# Side-chain swaps in an antibody Fv against a Listeria cytoplasmic protein

The target, a cytoplasmic protein from Listeria weihenstephanensis: MKMIDDYCIGNKLLLATSKRCGCFHCLQIFDPREITMWLDAEDTAICPFCSIDAVLPELDELPISVDFLTELHQEWFE

The starting Fv: VH: EVQLVQSGPELKKPGASVKVSCKASGYTFTYYYINWVRQAPGQGLEWMGWISTYTGKPTYADDFKGRFVFSLDTSVSTAYLQISSLKAEDTAVYYCERTLLGLNWGQGTLVTVSS VL: DIQVTQSPSSLSASVGDRVTITCITSTDVDTSLNWYQQKPGKVPKLLISGSSRLRPGVPSRFSGSGSGTDFTLTISSLQPEDVATYYCLQSYGDPFTFGQGTKVEIK

Co-folded model of the target and the binder:
């Protein structure tokens, strides 16, 4: 398991191969194909619901759930 | 509050074994891997490897393949580092660290190997 | 393993000085380089993740930059409480590797 920035920055390729993703700012879980805005020359995802660059792809080491995203939100933003 | 509390210091002779514990609290233990980091006296930090708290599968850096064993007891949210056939060069502080956010380190466990 | 060369190994500077610490990796690690501070007798503390992302509660005099193989930690105005050893960590490859550390002291 890497650092959180390795999953939410420069994540276009990770998101292209994931079926699900989640934002740990607004806690929405969604299909990566809903992402329409990107930063850093279209390499870093912006959440389509809250506009924050806090989108995590679902991976074997990162199972996406509301409970998991809620824990990350509390530690990162609160 | 997230805490990682490690077992107390150990004084051992060469050839003995030691088992360091790292008890986690304040978060969902299976959501994050546990890293182990070594720091010999007056030296830098060395990354030893990690263990998946979900699968129990350890991964070791090359220098730590052999005498070093990571394990878990998920029923008590605890990770373990076992070192066998202790050598004087194993004298160090051993840290556990929760992955992903990089914010939570155990207080460290000094293992001293002396004849 | 990805080698990480940190420089200088130690430095001594006056309060208010600009301090620069450099890490060079043996292969391209994109922006997967992190900076830790370790004060004497304390556990390491994450200052900067993802090359340049300042962690909450870290003073704004700390900044990071770089991508690929060349990375820099800058303290714009050194303070007495910044006396510590600083480590970079590449988190791109398996295994992760630390730089050897930079000990920062006040003159």
């Amino acid at each position: 398991m890497k650092m959180i920035d390795d999953y939410c920055i420069g994540n276009k390729l990770l998101l292209a191969t994931s079926k699900r993703c989640g934002c740990f700012h607004c806690l929405q879980i969604f299909d990566p194909r809903e992402i329409t805005m990107w930063l850093d020359a279209e390499d870093t995802a912006i959440c389509p619901f809250c506009s924050i660059d806090a989108v995590l792809p679902e991976l074997d080491e990162l199972p996406i759930s509301v409970d998991f995203l809620t824990e990350l939100h509390q530690e990162w933003f609160e | 509050e997230v805490q990682l509390v490690q077992s107390g210091p150990e004084l051992k002779k060469p050839g003995a074994s030691v088992k360091v514990s790292c008890k986690a609290s304040g978060y969902t233990f299976t959501y994050y891997y546990i890293n182990w980091v070594r720091q010999a006296p007056g030296q830098g930090l060395e990354w030893m490897g990690w263990i998946s708290t979900y699968t129990g599968k350890p991964t070791y850096a090359d220098d730590f393949k052999g005498r070093f064993v990571f394990s878990l007891d998920t029923s008590v949210s605890t990770a373990y580092l076992q070192i066998s056939s202790l050598k004087a060069e194993d004298t160090a502080v051993y840290y556990c660290e929760r992955t992903l956010l990089g914010l939570n380190w155990g207080q460290g466990t000094l293992v001293t190997v002396s004849s | 393993d990805i080698q990480v060369t940190q420089s200088p190994s130690s430095l001594s500077a006056s309060v208010g000085d600009r301090v620069t610490i450099t890490c060079i990796t043996s292969t391209d690690v994109d922006t997967s380089l992190n900076w830790y501070q370790q004060k004497p007798g304390k556990v390491p503390k994450l200052l900067i993740s993802g090359s340049s992302r300042l962690r909450p509660g870290v003073p704004s005099r700390f900044s990071g930059s770089g991508s690929g193989t060349d990375f820099t930690l800058t303290i714009s105005s050194l303070q007495p409480e910044d006396v510590a050893t600083y480590y970079c960590l590449q988190s791109y490859g398996d295994p992760f590797t630390f730089g050897q550390g930079t000990k920062v002291e006040i003159k």

The site spans the target's N-terminal segment, Met1 to Gly10, and the loop and helix from Asp60 to Trp76. Numbering is sequential along each chain. All structures and outcomes here are model predictions, untested by experiment.

## The heavy-chain loops and light-chain CDR-L2

Owing to heavy-chain p.Tyr32Phe + p.Leu100Gly, the predicted complex weakens sharply in the first trial and has no reliable pose. In the starting design, Tyr32 of CDR-H1 rests on target Phe68 and Leu72, while Leu100 of CDR-H3 sits among target Met1, Ile4, Tyr7, Leu62, Phe68 and Leu72. Glycine probably empties this hydrophobic pocket, although neither swap is tried alone.

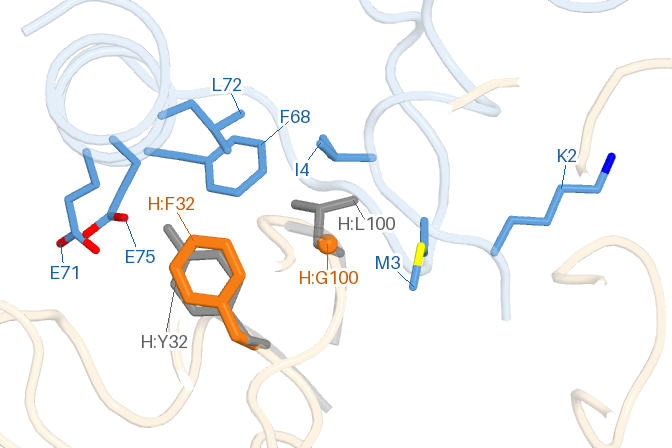
Heavy-chain p.Tyr32Phe + p.Leu100Gly near target Ile4, Phe68 and Leu72, with old side chains gray, new ones orange and target residues blue. Dashes in these pictures mark polar contacts in a single prediction; some don't hold up in repeat predictions, and the text doesn't count them.

Modelling heavy-chain p.Thr99Tyr + light-chain p.Gly50Pro suggests far poorer binding, again without a dependable pose. Originally, Thr99 touches target Met1 and the Gly50 backbone hydrogen-bonds to target Asp5. Tyrosine may crowd the former, and proline lacks an amide hydrogen to donate to the latter.

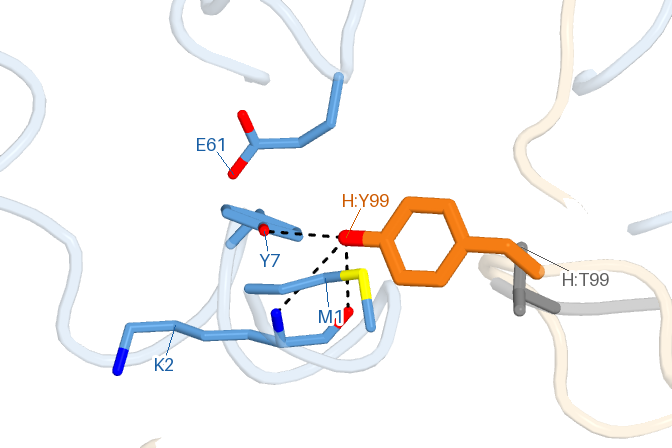
Heavy-chain p.Thr99Tyr near target Met1, Lys2, Tyr7 and Glu61.

The binder carrying heavy-chain p.Tyr27Lys + light-chain p.Ser49Gly is predicted to fall far short of the current lead, still the starting design. Tyr27 only grazes target Glu71, whereas framework Ser49 hydrogen-bonds to target Asp5. Losing that hydroxyl may matter, but no convincing pose emerges to show it.

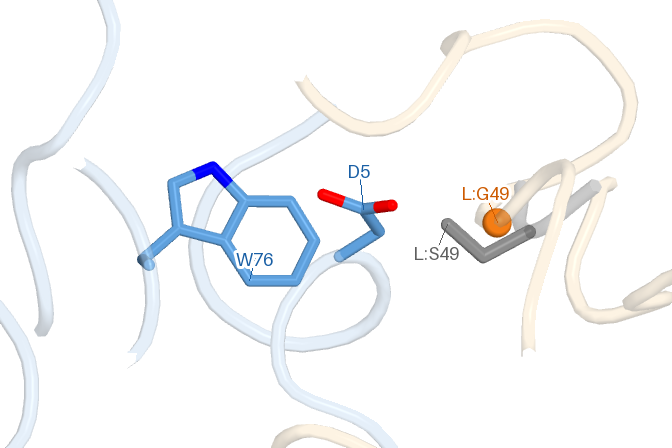
Light-chain p.Ser49Gly near target Asp5 and Trp76.

## CDR-H1 and its neighbours

Computed for heavy-chain p.Tyr33Phe + p.Tyr54Lys: tighter binding, making this the current lead. Phe33 retains the tyrosine's contacts with target Met1 and Glu61. In CDR-H2, where Tyr54 has no stable contact, lysine brushes target Asp60 and Pro63. Its positive charge may suit this acidic loop, though the credit cannot be divided. Light-chain Arg53 loses its salt bridge to target Asp53.

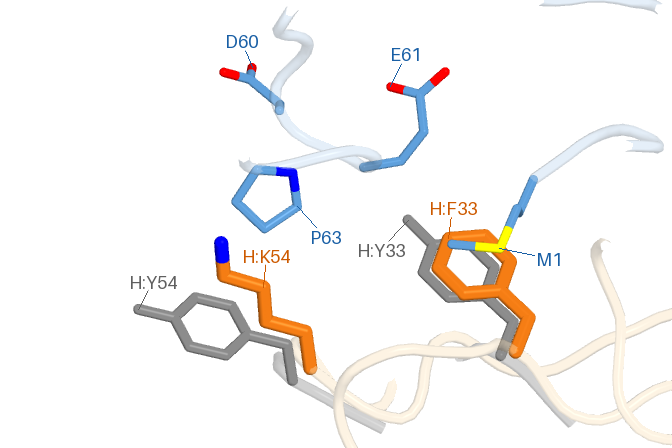
Heavy-chain p.Tyr33Phe + p.Tyr54Lys near target Met1, Asp60, Glu61 and Pro63.

Judged against the current lead, heavy-chain p.Tyr31Val confers greatly diminished predicted binding. Tyrosine lies against target Phe68 and Glu71; valine keeps Phe68 but trades Glu71 for Pro63. The hydrogen bond from heavy-chain Thr28 to target Glu71 also goes. A short, branched side chain seems to cover this helix poorly.

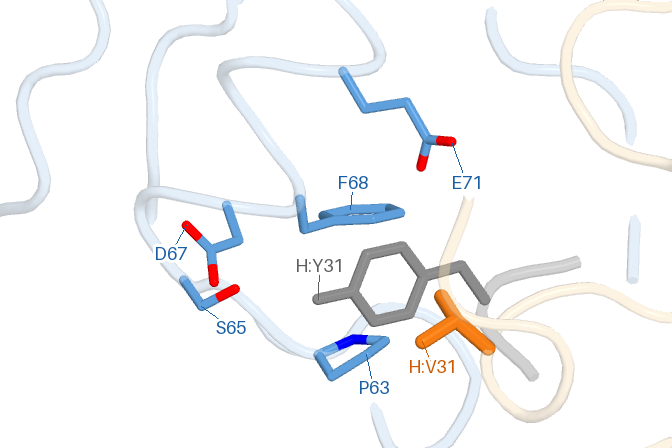
Heavy-chain p.Tyr31Val near target Pro63, Phe68 and Glu71.

Assessed with heavy-chain p.Tyr31Phe + p.Leu103Asn, the binder is expected to outperform the current lead, and replaces it. Phe31 adds target Asp67 to the tyrosine's contacts, and heavy-chain Tyr32 gains a hydrogen bond to target Glu71. Position 103 makes no lasting contact with either side chain, so any contribution is probably indirect.

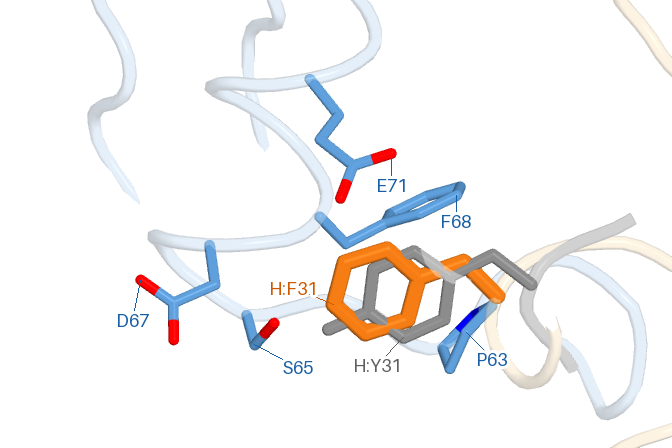
Heavy-chain p.Tyr31Phe near target Asp67, Phe68 and Glu71.

## Around the target's N-terminal segment

With heavy-chain p.Leu100Phe + light-chain p.Asp30Gly, the predicted complex stays about as strong, and the current lead stands. Phe100 keeps leucine's backbone hydrogen bonds to target Lys2 and Ile4 and its packing against Ile4, Tyr7 and Leu62, exchanging Phe68 for Lys2 and Glu61. The pocket apparently accepts either large hydrophobe. Light-chain position 30 loses only a glancing contact with target Gly10.

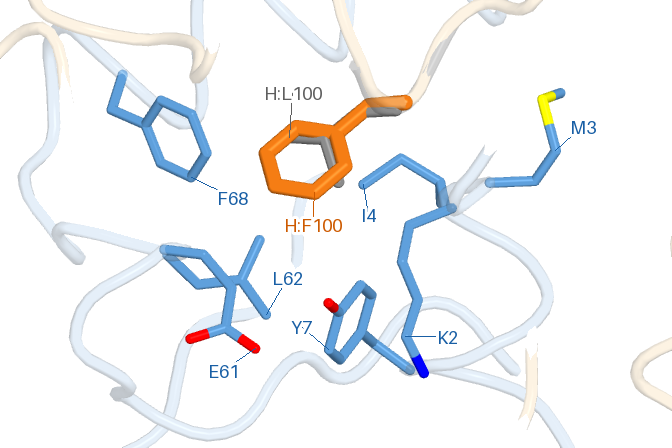
Heavy-chain p.Leu100Phe among target Lys2, Ile4, Tyr7, Glu61, Leu62 and Phe68.

Modelling light-chain p.Ser32Tyr suggests essentially unchanged binding, and the swap is not kept. In CDR-L1, serine's hydrogen bond to target Asp6 gives way to ring packing. Light-chain Ser49 and Ser91 lose their bonds to target Asp5 and Asp6, but light-chain Arg53 gains a salt bridge to Asp6, perhaps compensating.

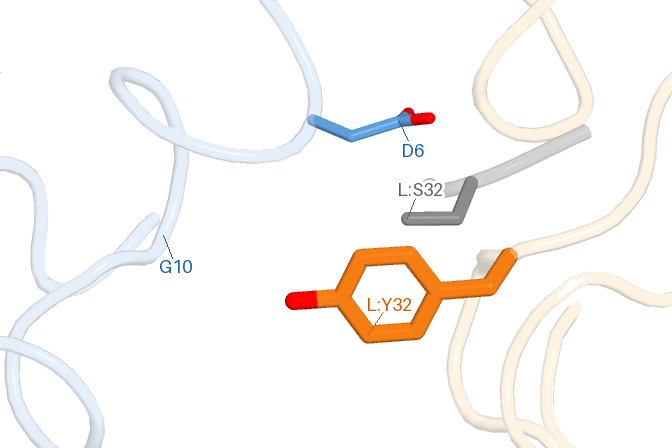
Light-chain p.Ser32Tyr near target Asp6 and Gly10.

## The target's acidic loop and final helix

The binder carrying heavy-chain p.Phe33Val is predicted to trail the current lead badly. Phenylalanine now lies along target Asp60 and Glu61, whereas valine touches only target Met1. Reaching this loop appears to take a larger side chain.

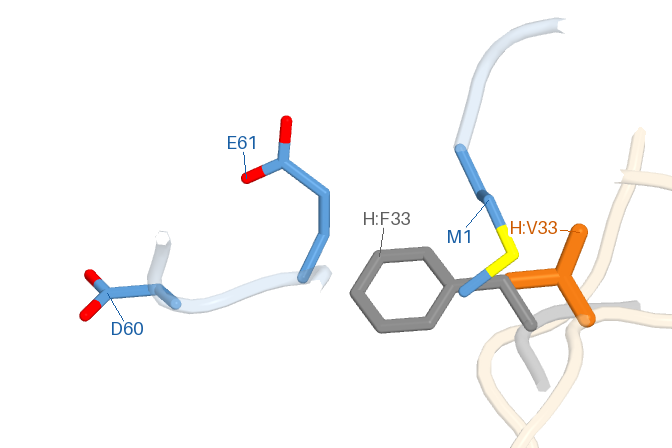
Heavy-chain p.Phe33Val near target Met1, Asp60 and Glu61.

Computed for heavy-chain p.Arg98Asp: much weaker binding. Arginine in CDR-H3 forms a salt bridge with target Glu75, while aspartate, shorter and of like charge, finds no steady partner. The disturbance seems to spread along the loop: heavy-chain Leu100 loses its backbone bond to target Ile4, and heavy-chain Leu101 leaves target Leu72 and Trp76.

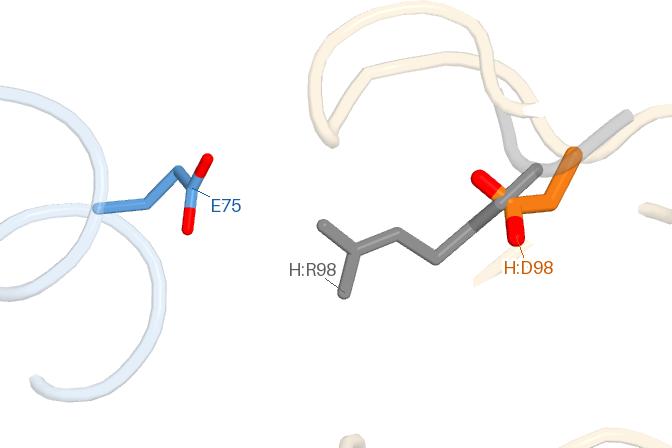
Heavy-chain p.Arg98Asp near target Glu75.

Judged against the current lead, heavy-chain p.Phe31Met + p.Leu101Ile confers far lower predicted affinity. Ile101 preserves leucine's contacts with target Leu72, Glu75 and Trp76. Met31, like valine earlier, touches target Pro63 and Phe68 and lacks the ring's contacts with Asp67 and Glu71. This points to position 31 without isolating it.

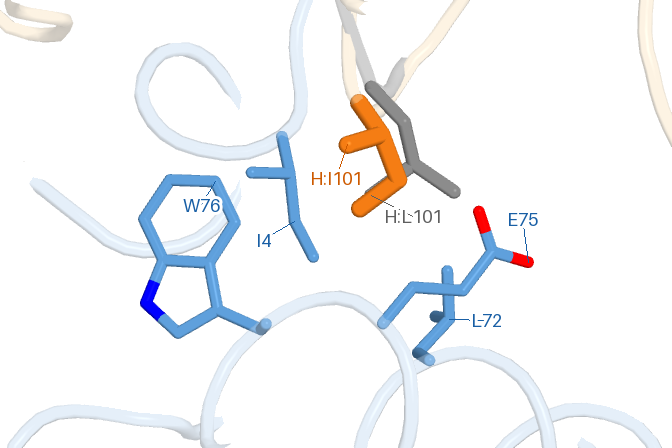
Heavy-chain p.Leu101Ile near target Leu72, Glu75 and Trp76.

Assessed with the reversion heavy-chain p.Phe31Tyr, the binder is expected to underperform the current lead by a wide margin. The pose shifts, Tyr31 keeps target Phe68 and Glu71 but loses Asp67, and heavy-chain Phe33 leaves target Glu61. The hydroxyl seems hard to accommodate. Because heavy-chain Asn103 remains, this trial supports Phe31 as a source of the earlier gain.

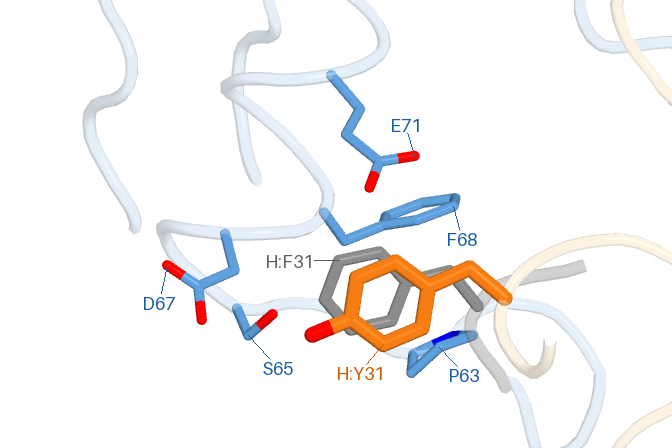
Heavy-chain p.Phe31Tyr near target Asp67, Phe68 and Glu71.

## The Met1 pocket and the surrounding loops

Owing to heavy-chain p.Asn35Gln, the predicted complex weakens. Asparagine, at the base of CDR-H1, both touches target Met1 and hydrogen-bonds to its backbone. Glutamine keeps only the packing, probably because its extra methylene misplaces the amide.

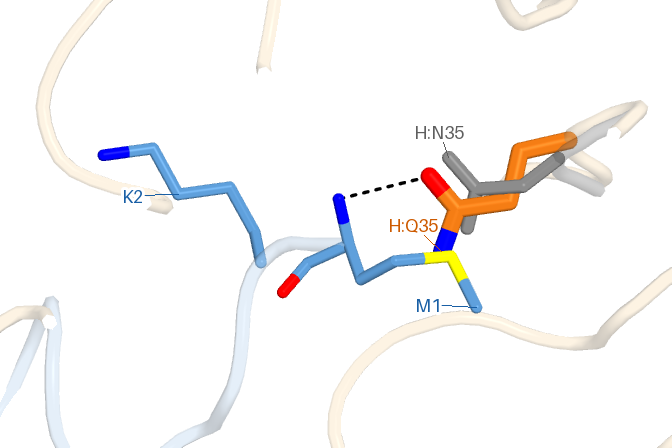
Heavy-chain p.Asn35Gln near target Met1 and Lys2.

Modelling heavy-chain p.Leu101Ser suggests better binding, and this variant becomes the current lead. Of leucine's contacts with target Leu72, Glu75 and Trp76, serine retains only Trp76. Light-chain Arg53 and Arg55 also leave that tryptophan, while Arg53 picks up target Ile9. The contacts do not explain the gain, although a small polar residue might let CDR-H3 settle more easily.

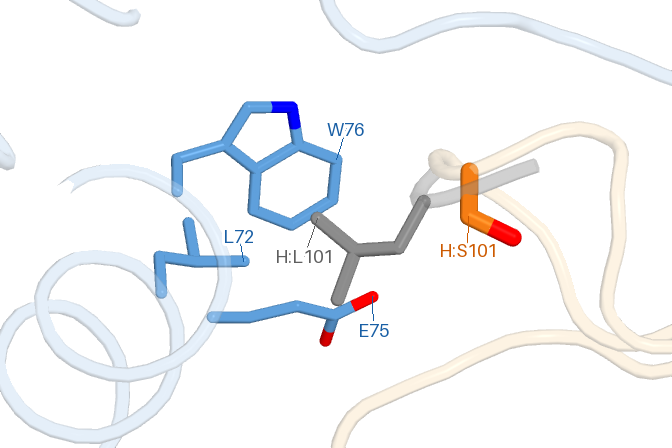
Heavy-chain p.Leu101Ser near target Leu72, Glu75 and Trp76.

The binder carrying heavy-chain p.Asn35Leu is predicted to bind far less well than the current lead. Leucine still touches target Met1 but cannot hydrogen-bond to its backbone, and light-chain Tyr92 loses its backbone bond to target Lys2. Together with the glutamine result, this implies that packing cannot replace a well-placed polar group here.

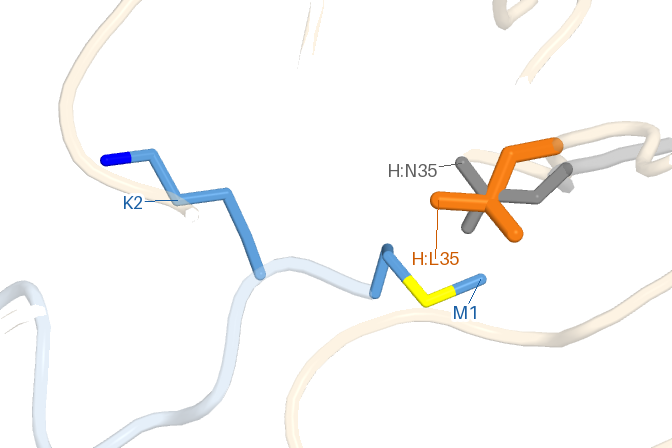
Heavy-chain p.Asn35Leu near target Met1 and Lys2.

Computed for heavy-chain p.Tyr32Val: much weaker binding. Tyrosine covers target Phe68 and Leu72 and hydrogen-bonds to Glu71, whereas valine holds none of these, presumably for lack of reach. Farther away, heavy-chain Asn35 loses its bond to target Met1, and light-chain Ser32 its bond to target Asp6.

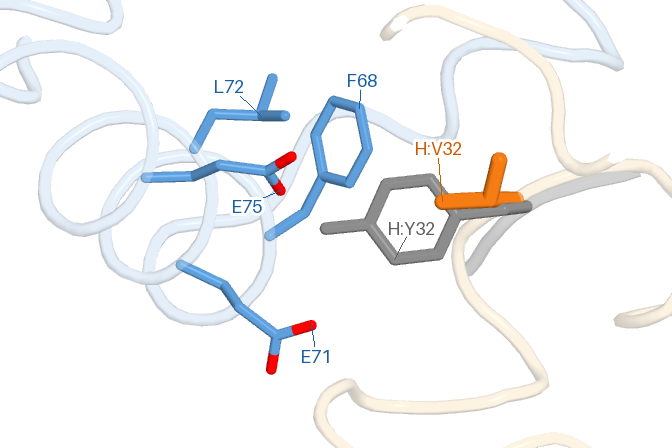
Heavy-chain p.Tyr32Val near target Phe68, Glu71 and Leu72.

Judged against the current lead, heavy-chain p.Lys54Leu + p.Glu97Leu confers severely diminished predicted binding, with no trustworthy pose. In the current lead, Lys54 skims target Pro63 and Glu97 adjoins target Met1. Glutamate could be balancing the target's positive amino terminus, but both swaps remove a charge and their effects cannot be separated.

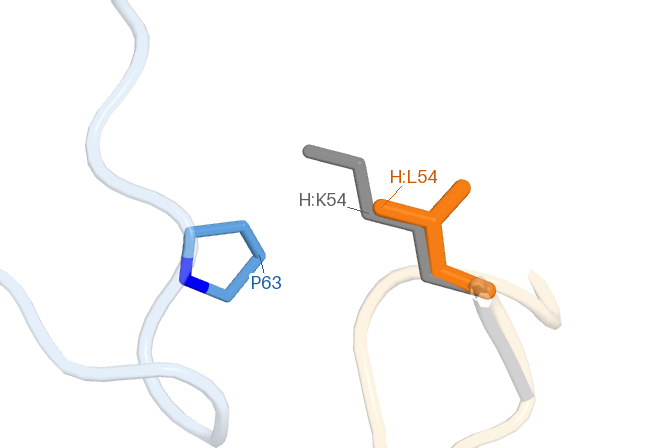
Heavy-chain p.Lys54Leu near target Pro63, with the variant laid onto the earlier design's pose.

Assessed with light-chain p.Arg53Asp, the binder is expected to underperform the current lead. Arginine in CDR-L2 forms a salt bridge with target Asp5 and leans on Ile9. Aspartate instead brings a negative charge close to Asp5, probably replacing attraction with repulsion.

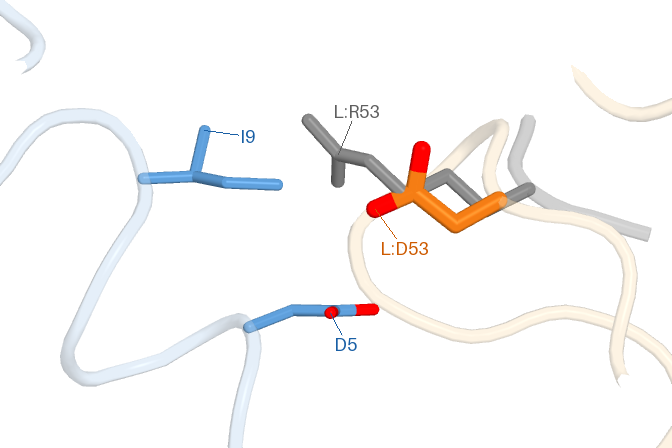
Light-chain p.Arg53Asp near target Asp5 and Ile9.

## The interface as a whole

The best design carries heavy-chain p.Tyr31Phe + p.Tyr33Phe + p.Tyr54Lys + p.Leu101Ser + p.Leu103Asn with the original light chain. It is predicted to bind far better than the starting Fv, through a confidently modelled interface.

Its sequence: VH: EVQLVQSGPELKKPGASVKVSCKASGYTFTFYFINWVRQAPGQGLEWMGWISTKTGKPTYADDFKGRFVFSLDTSVSTAYLQISSLKAEDTAVYYCERTLSGNNWGQGTLVTVSS VL: DIQVTQSPSSLSASVGDRVTITCITSTDVDTSLNWYQQKPGKVPKLLISGSSRLRPGVPSRFSGSGSGTDFTLTISSLQPEDVATYYCLQSYGDPFTFGQGTKVEIK

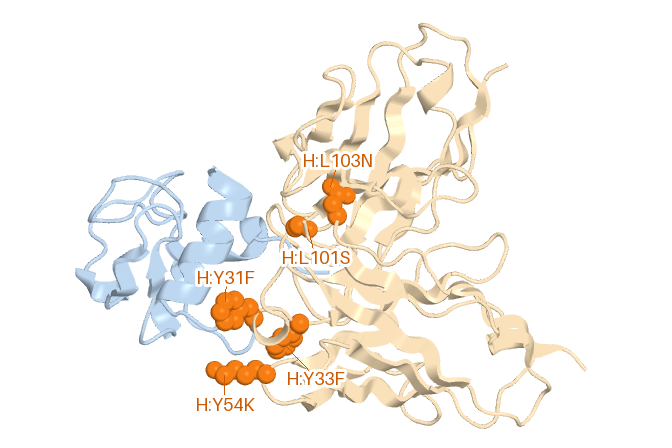
The whole final complex, with the target pale blue, the binder pale orange and side chains that differ from the start as orange spheres.

The predictions favor a binder that encloses target Met1 between its variable domains, with heavy-chain Asn35 bonding to that residue's backbone. A large hydrophobe, leucine or phenylalanine, suits heavy-chain position 100 beside target Ile4, Tyr7 and Leu62. CDR-H1 does best with aromatic rings: Phe31 and Tyr32 on the helix around target Phe68 and Glu71, and Phe33 on the acidic loop. Beside target Trp76, serine is preferred to leucine at heavy-chain position 101.

The target's carboxylates call for positive or hydrogen-bonding partners, notably heavy-chain Arg98 for Glu75 and light-chain Arg53 for Asp5. The models disfavor aspartate at either position, valine at heavy-chain positions 31 to 33, tyrosine in place of heavy-chain Phe31, and longer or nonpolar replacements for heavy-chain Asn35.